# Fitting a helical minibinder to an Aha1-like domain

A site that mixes aromatic rings with polar groups poses a double problem. A partner must cover the nonpolar surface closely, yet compensate any polar group that it cuts off from water. Such a site occurs on the Activator of Hsp90 ATPase homologue 1/2-like C-terminal domain-containing protein from Bacteroidota, here the target of a 73-residue minibinder.

Target sequence, possibly one domain of the protein: MKTHDFTCSITADVTAEEAVSAIGQVDQWWAKTFEGSAQNLNDVFTVRFGTTYVTFRVSEMVPGTRVVWDVTDSHLPWQKNITEWTGTKVIYDILSVDGKTTINFTHEGLRPGVECYKQCEAGWTEHLTESLQKLLNEGVGEPA

Starting binder: SREAALAEIRRLYERSPEMKRIEGEYLLRKIAEARASKDPAEALRRIRREQEQALRLEEPRNRRLIAALRALE

The predicted pose of the binder on its target:
């Protein structure tokens, strides 16, 4: 099994500023049920997927470079460790080279051995490489 | 019929993104447990009420889910 935090990278023909803006439009690429805001430092938001929910605070916001979301509360009722995401971090590191921008995604604290790893890895990979990618390429994502 | 209601619930989740697919598997597991319980109708009503509180009922897909759950009761 891997011993590293989950990572995923996507690249698109957008500016770094456009990438940061798209990341913050959480209800356009990740979760239709979205409460709050993910646009500015210290913003708080909650995403919901049926009875599952996760609450975040934007703990870092460096324009065009980096966005960090701290998971401040989580409820994953389909598993034994219901609060498993609480205390983890979601990190977007953004690099723009030759008119292309790469988003290097890390979920710090999500690694093999965590109860939800297989499901959470699959869900992140799907939403990042299909939905966020589509939002960046076409202006329309496929949020859940 | 109850079989038609179960089929509808499965269909609502089959083409869903992974996180909603996980929710669907969880829901179907809870339904099976409820149907095997001492008081299936009451257990199924509890599941339906939980879903009604968790879901945005403005979405037609969610209303179809609630209707299917009610038909199981």
């Amino acid at each position: 099994m891997k011993t590293h935090d989950f990572t995923c990278s996507i690249t698109a023909d957008v500016t770094a500023e456009e990438a940061v803006s798209a990341i913050g439009q959480v209800d356009q690429w990740w979760a239709k049920t979205f409460e709050g805001s993910a646009q500015n430092l210290n913003d708080v938001f909650t995403v919901r997927f049926g009875t599952t929910y996760v609450t975040f605070r934007v703990s870092e916001m460096v324009p065009g470079t980096r966005v960090v979301w701290d998971v401040t509360d989580s409820h994953l009722p389909w598993q034994k460790n219901i609060t498993e995401w609480t205390g983890t971090k979601v990190i977007y590191d953004i690099l723009s080279v030759d008119g292309k921008t790469t988003i290097n995604f890390t979920h710090e604290g999500l690694r093999p051995g965590v109860e939800c790893y297989k499901q959470c890895e699959a869900g992140w990979t799907e939403h990042l490489t299909e939905s966020l990618q589509k939002l960046l390429n076409e202006g329309v994502g496929e949020p859940a | 019929s109850r079989e038609a209601a179960l089929a509808e619930i499965r269909r609502l989740y089959e083409r869903s993104p992974e996180m909603k697919r996980i929710e669907g598997e969880y829901l179907l597991r809870k339904i099976a447990e409820a149907r095997a319980s001492k008081d299936p109708a009451e257990a199924l009503r509890r599941i339906r009420r939980e879903q009604e509180q968790a879901l945005r009922l403005e979405e037609p897909r969610n209303r179809r889910l609630i209707a299917a759950l009610r038909a199981l009761e």

All structures, and all verdicts on whether a mutation strengthened, weakened or preserved binding, were computed rather than measured. Each mutant was made from the best design so far and compared with it.

## Helix 3 and the loop beyond it

The first mutant changed binder arginine 56 to aspartate, at a loop position that rested against the target's Thr33. It was predicted to bind about as well as the starting design and was not kept. Asp56 made no lasting contact, which suggested that neither the positive charge nor the contact with Thr33 contributed much.

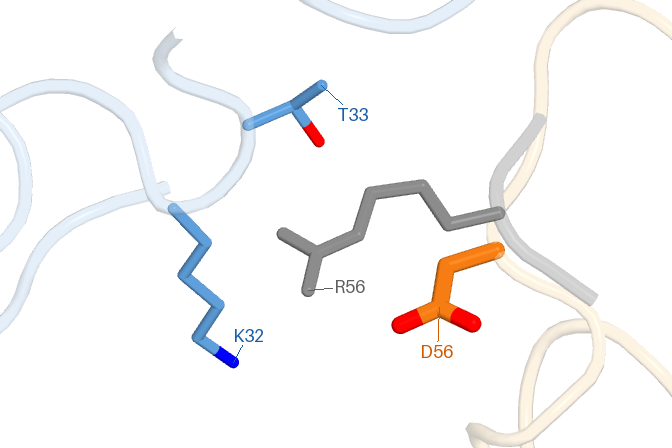
Binder arginine 56 (gray) to aspartate (orange), with target Lys32 and Thr33 in blue. Each close-up shows one of several predicted models, with close polar atoms joined by dashes; the discussion ignores those that don't recur across predictions.

In binder helix 3, glutamine 51 to asparagine shortened a side chain that only grazed the target's Thr51. Predicted binding was weaker, and Gln51 stayed. The mutant could not be placed reliably on the target, a result that so slight a contact did not explain.

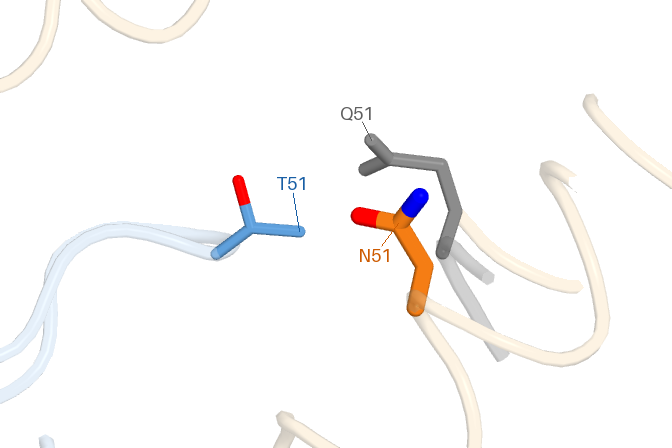
Binder glutamine 51 to asparagine, beside target Thr51.

Next door, glutamate 50 to valine replaced a binder residue that packed against target Thr51. This mutant was expected to be a far weaker binder and was discarded. No dependable binding geometry emerged. Valine, short and branched near the backbone, may have failed to reach Thr51 or unsettled the helix.

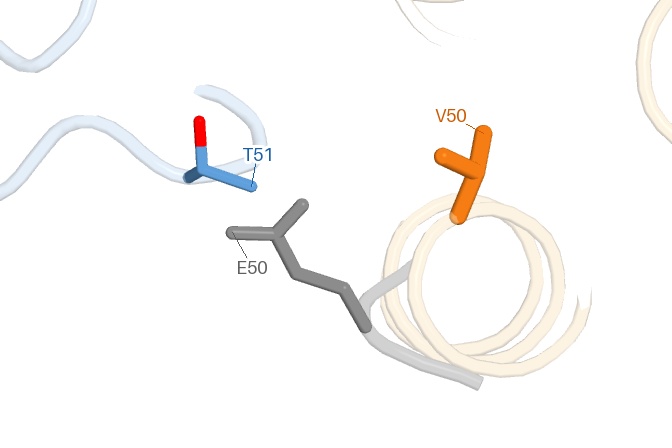
Binder glutamate 50 to valine, superimposed on the earlier design's pose, with target Thr51.

## Helix 2 and the loop leading into it

Proline 17 to tyrosine altered the binder loop just before helix 2, where proline lay against the target's His127 and Ala144. The mutant was predicted to bind far worse, so Pro17 remained. Its position on the target was uncertain. Proline restricts the backbone, and its loss plausibly changed the approach into the helix.

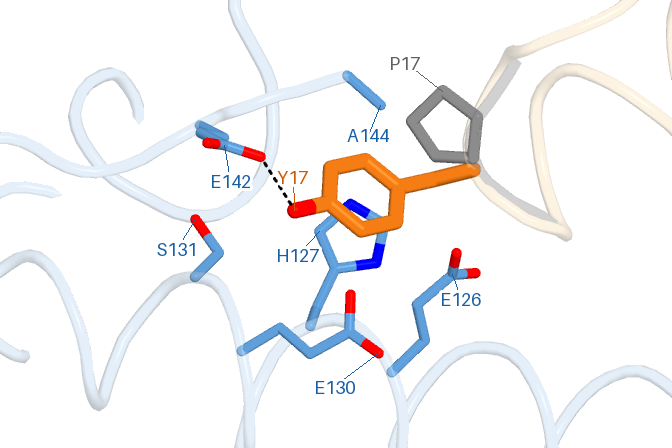
Binder proline 17 to tyrosine, with target residues including Glu126, His127 and Ala144.

Within binder helix 2, glutamate 23 to isoleucine replaced a residue that touched target Phe49 and Gly50 and hydrogen-bonded to Thr51 and Thr52, including their backbone. Much weaker binding was predicted, and the mutation was dropped. No convincing complex was found. A carboxylate can accept hydrogen bonds from hydroxyls and backbone amides, whereas a hydrocarbon would probably leave these groups unsatisfied.

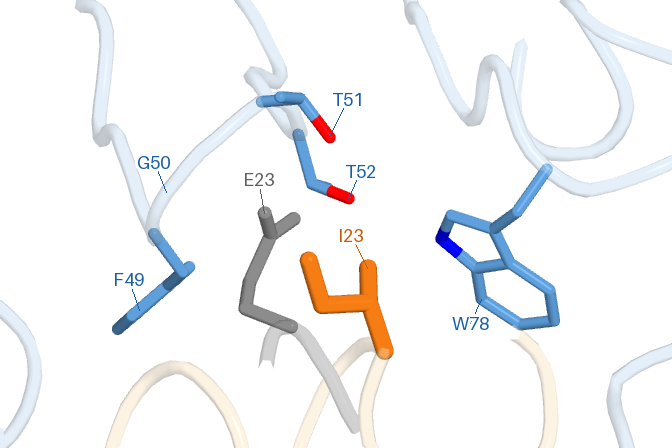
Binder glutamate 23 to isoleucine, with target Phe49, Gly50, Thr51, Thr52 and Trp78.

One turn earlier, methionine 19 to tryptophan enlarged a binder residue whose only partner was target Phe49. This mutant was predicted to bind far more tightly and became the best design so far. Trp19 retained Phe49, reached the target's Trp30, Trp85, Cys120, Gly123, Trp124 and His127, and hydrogen-bonded to the backbone of Gly123. The indole apparently filled an aromatic pocket that methionine had left largely empty, while its ring NH supplied a donor that methionine lacked.

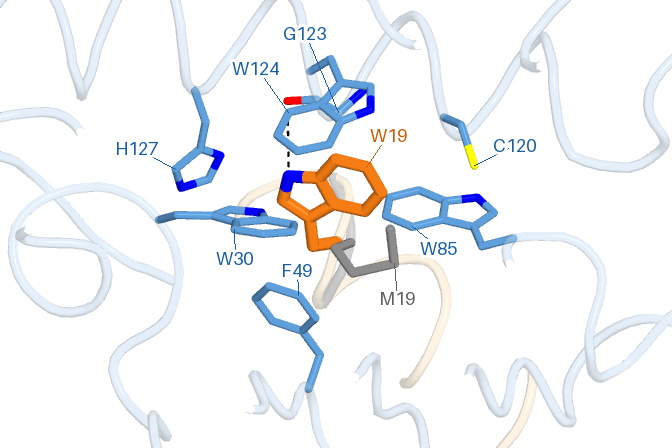
Binder methionine 19 to tryptophan, among target Trp30, Phe49, Trp85, Cys120, Gly123, Trp124 and His127.

## Around target Phe49 and Gly50

With Trp19 in place, leucine 55 to serine changed a binder loop residue that brushed target Gly50. The mutant was predicted to bind more weakly and was set aside. Ser55 had no persistent target contact. So small a loss hardly explained the result, although leucine may also have supported the binder's own loop.

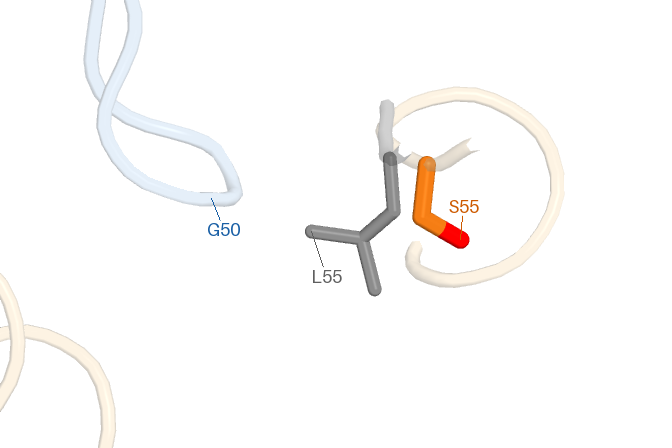
Binder leucine 55 to serine, near target Gly50.

Binder tryptophan 19 to asparagine put a small amide in place of the ring lying between target Phe49, Trp85, Trp124 and their neighbours. A far weaker binder was expected, and Trp19 was retained. Asn19 touched only Phe49. Although asparagine can also donate hydrogen bonds, it was presumably too short to reach Gly123 and too polar for the pocket.

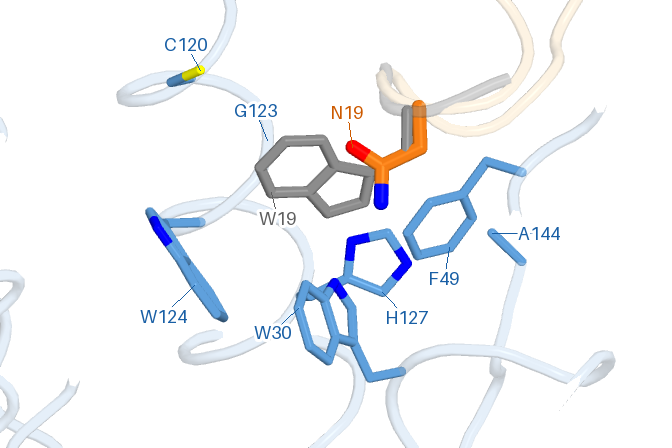
Binder tryptophan 19 to asparagine, with target residues including Phe49, Gly123, Trp124 and His127.

## Along the face of helix 2

Tyrosine 26 to phenylalanine removed the hydroxyl from a binder ring that lay on target Pro77 and Trp78. Predicted binding was essentially unchanged, and Tyr26 stayed. Phe26 kept the same partners, suggesting that the ring mattered more than its hydroxyl.

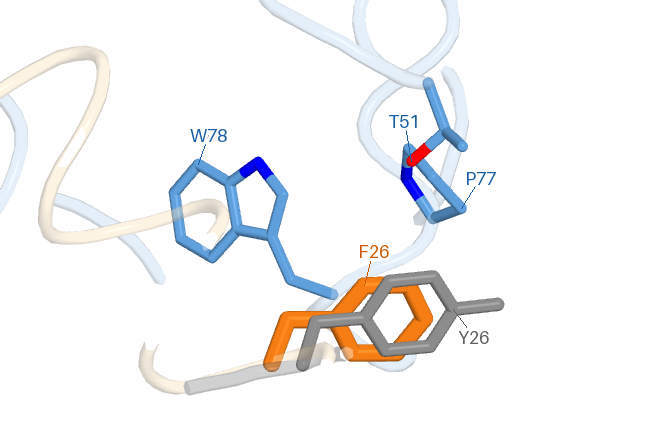
Binder tyrosine 26 to phenylalanine, with target Thr51, Pro77 and Trp78.

The next mutation was binder glutamate 18 to tyrosine. Glu18 touched target Ala122 and Gly123, and its backbone hydrogen-bonded to Glu126. The mutant was predicted to bind worse and was not adopted. Tyr18 kept those interactions and added packing against target Gln119 and Glu126. However, binder Pro17 lost target His127, while Trp19 lost its contact with Trp30 and its hydrogen bond to Gly123. The bulky ring may have gained its contacts by displacing its neighbours.

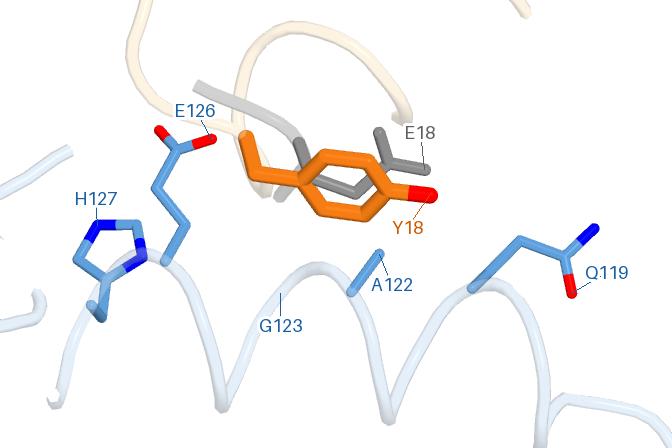
Binder glutamate 18 to tyrosine, with target Gln119, Ala122, Gly123, Glu126 and His127.

Binder tyrosine 26 to threonine exchanged the ring on target Pro77 and Trp78 for a small hydroxyl-bearing side chain. The prediction was for much weaker binding, and tyrosine was kept. The mutant had no well-defined placement on the target. Set beside the phenylalanine result, this implied that a hydroxyl could not substitute for a broad aromatic face.

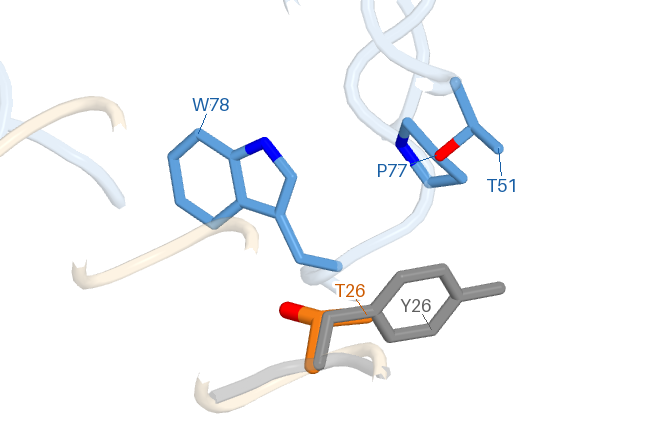
Binder tyrosine 26 to threonine, superimposed on the earlier design's pose, with target Thr51, Pro77 and Trp78.

Glutamate 18 to valine revisited the binder position beside target Ala122, Gly123 and Glu126. Predicted to bind better, this mutant became the best design so far, carrying both Val18 and Trp19. Valine preserved the packing and backbone hydrogen bond and also lay against Glu126, although Trp19 again lost target Trp30. In the starting design, Glu18 had sat close to the like-charged Glu126. Tyrosine and valine both removed that repulsion, but probably only valine was compact enough to leave its neighbours well seated.

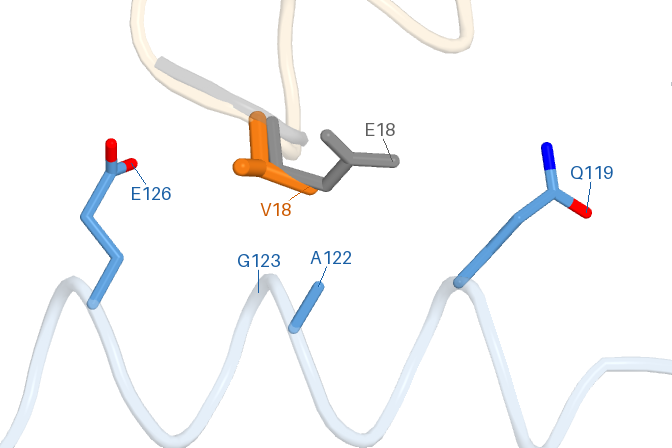
Binder glutamate 18 to valine, with target Gln119, Ala122, Gly123 and Glu126.

On this background, binder tryptophan 19 to isoleucine placed an aliphatic side chain in the pocket lined by target Phe49, Trp85, Cys120, Gly123, Trp124 and His127. The mutant was expected to be a weaker binder, so Trp19 stayed. Ile19 reached only Phe49. Binder Glu23 gained packing against target Thr51, but Pro17 lost its packing against His127, as did Val18 against Glu126. Hydrophobicity alone seemed insufficient without the indole's size and hydrogen bond.

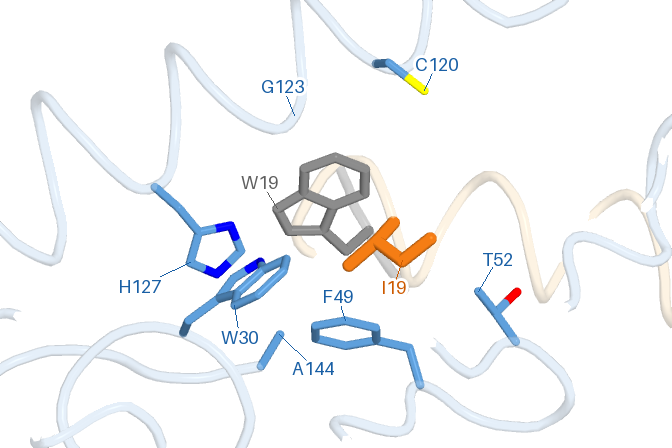
Binder tryptophan 19 to isoleucine, with target residues including Phe49, Cys120, Gly123 and His127.

## Around the perimeter of the site

Arginine 21 to lysine conserved the charge of a binder helix 2 residue that skimmed target Glu126. The mutant was predicted to bind about equally well and was not carried forward. Lys21 made no stable contact, consistent with a minor role for this position.

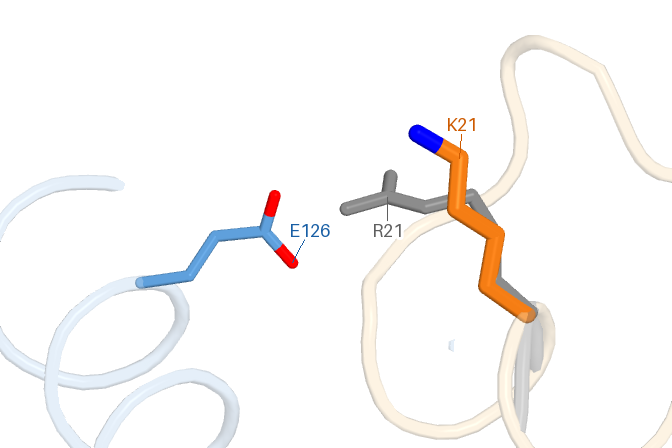
Binder arginine 21 to lysine, near target Glu126.

Arginine 56 to glutamine neutralized the binder loop residue that touched target Thr33 and now also hydrogen-bonded to the backbone of Lys32. Little change in binding was predicted, and Arg56 remained. Gln56 merely brushed Thr33, while binder Glu23 gained packing against target Thr51. As with aspartate, the arginine's contacts appeared dispensable.

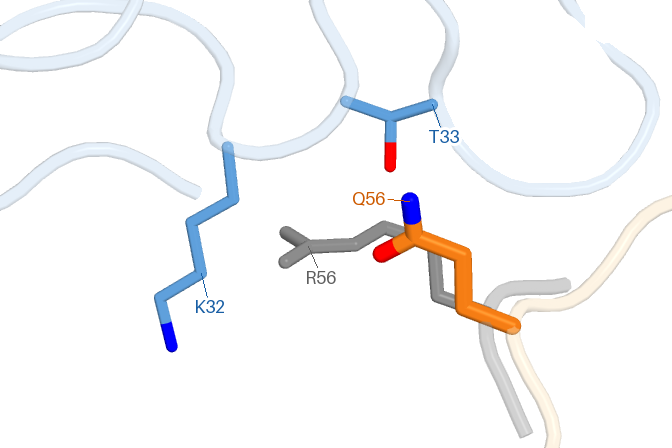
Binder arginine 56 to glutamine, with target Lys32 and Thr33.

Binder tyrosine 26 to isoleucine replaced the residue that covered target Pro77 and Trp78 and, in this design, hydrogen-bonded to the Pro77 backbone. The mutant was predicted to bind far more weakly and was rejected. Ile26 touched only Trp78, and binder Arg29 lost its hydrogen bond to that residue's backbone. A new hydrogen bond from binder Trp19 to target His127 and packing of binder Lys20 against Phe49 did not compensate. Since phenylalanine had been tolerated, the missing flat ring was the likeliest cause.

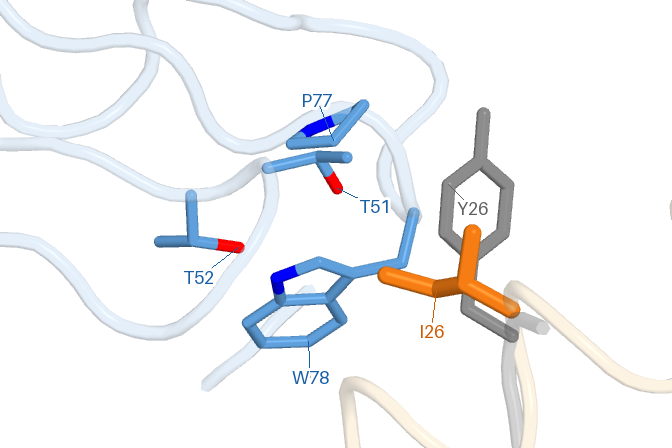
Binder tyrosine 26 to isoleucine, with target Thr51, Thr52, Pro77 and Trp78.

Proline 17 to leucine returned to the binder loop against target His127 and Ala144. A much weaker binder was expected, and proline was retained. Leu17 kept these partners and added Glu126, and binder Trp19 gained a hydrogen bond to His127, so the contacts did not explain the outcome. Together with the tyrosine mutant, it pointed to a need for proline's backbone constraint.

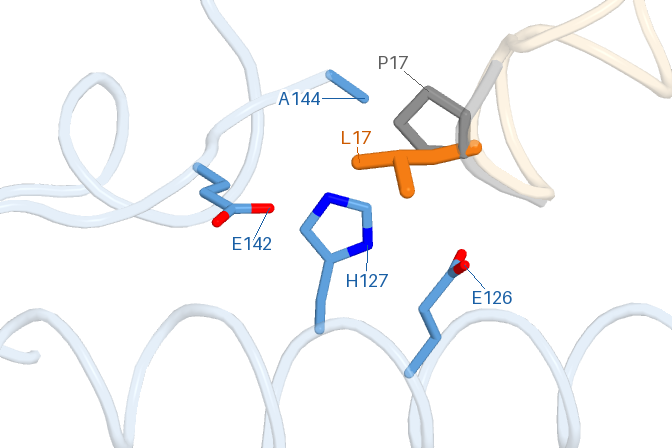
Binder proline 17 to leucine, with target Glu126, His127, Glu142 and Ala144.

Glutamine 51 to methionine altered the binder helix 3 residue that grazed target Thr51. Predicted binding stayed about level, and Gln51 was kept. Met51 touched Thr51 just as lightly. Because methionine resembles glutamine in length and favors helices more than asparagine does, length or helix stability may have mattered more here than the amide.

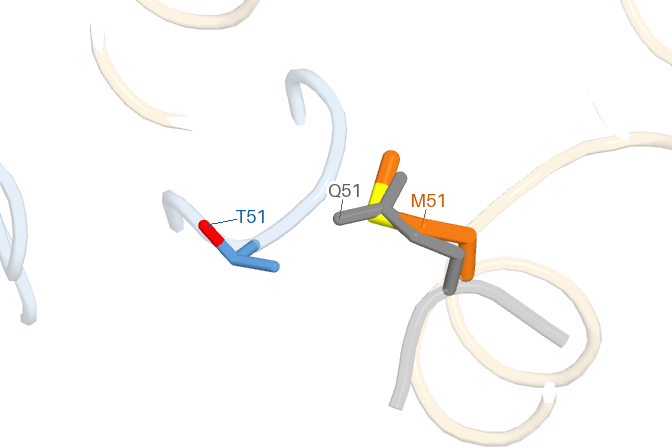
Binder glutamine 51 to methionine, beside target Thr51.

## The interface as a whole

The best design overall combined methionine 19 to tryptophan with glutamate 18 to valine. It was predicted to bind far better than the starting design, with a confidently modelled interface.

Final binder: SREAALAEIRRLYERSPVWKRIEGEYLLRKIAEARASKDPAEALRRIRREQEQALRLEEPRNRRLIAALRALE

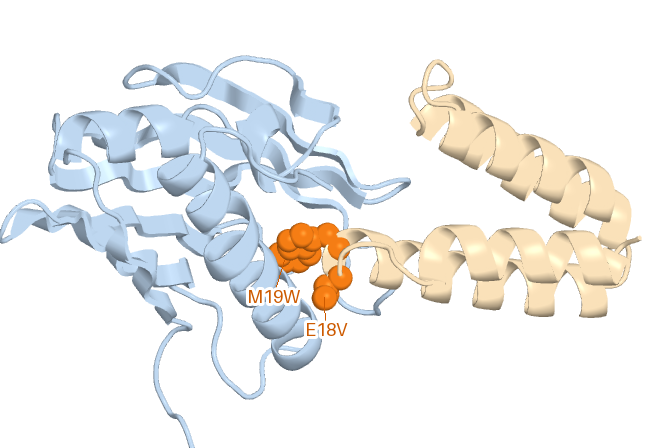
The final complex, with the target pale blue, the binder pale orange and the side chains that differ from the start as orange spheres.

The predictions favored an interface carried mainly by binder helix 2. Tryptophan at 19 filled the target's aromatic pocket and bonded to the Gly123 backbone, glutamate at 23 satisfied target Thr51 and Thr52, and tyrosine or phenylalanine at 26 covered target Pro77 and Trp78. Beside these, the preferred binder residues were proline at 17 and a compact, uncharged valine at 18, near target Glu126. Binder Glu50 and Leu55 were worth preserving, though each was tested against just one alternative, while positions 21 and 56 tolerated the changes tried.

The predictions disfavored smaller side chains at binder position 19, a hydrocarbon at 23, nonaromatic residues at 26, a bulky ring at 18, asparagine at 51 and replacement of Pro17. Added contacts did not by themselves improve predicted binding, which seemed to depend on matching the shape and polarity of each patch without disturbing its neighbours.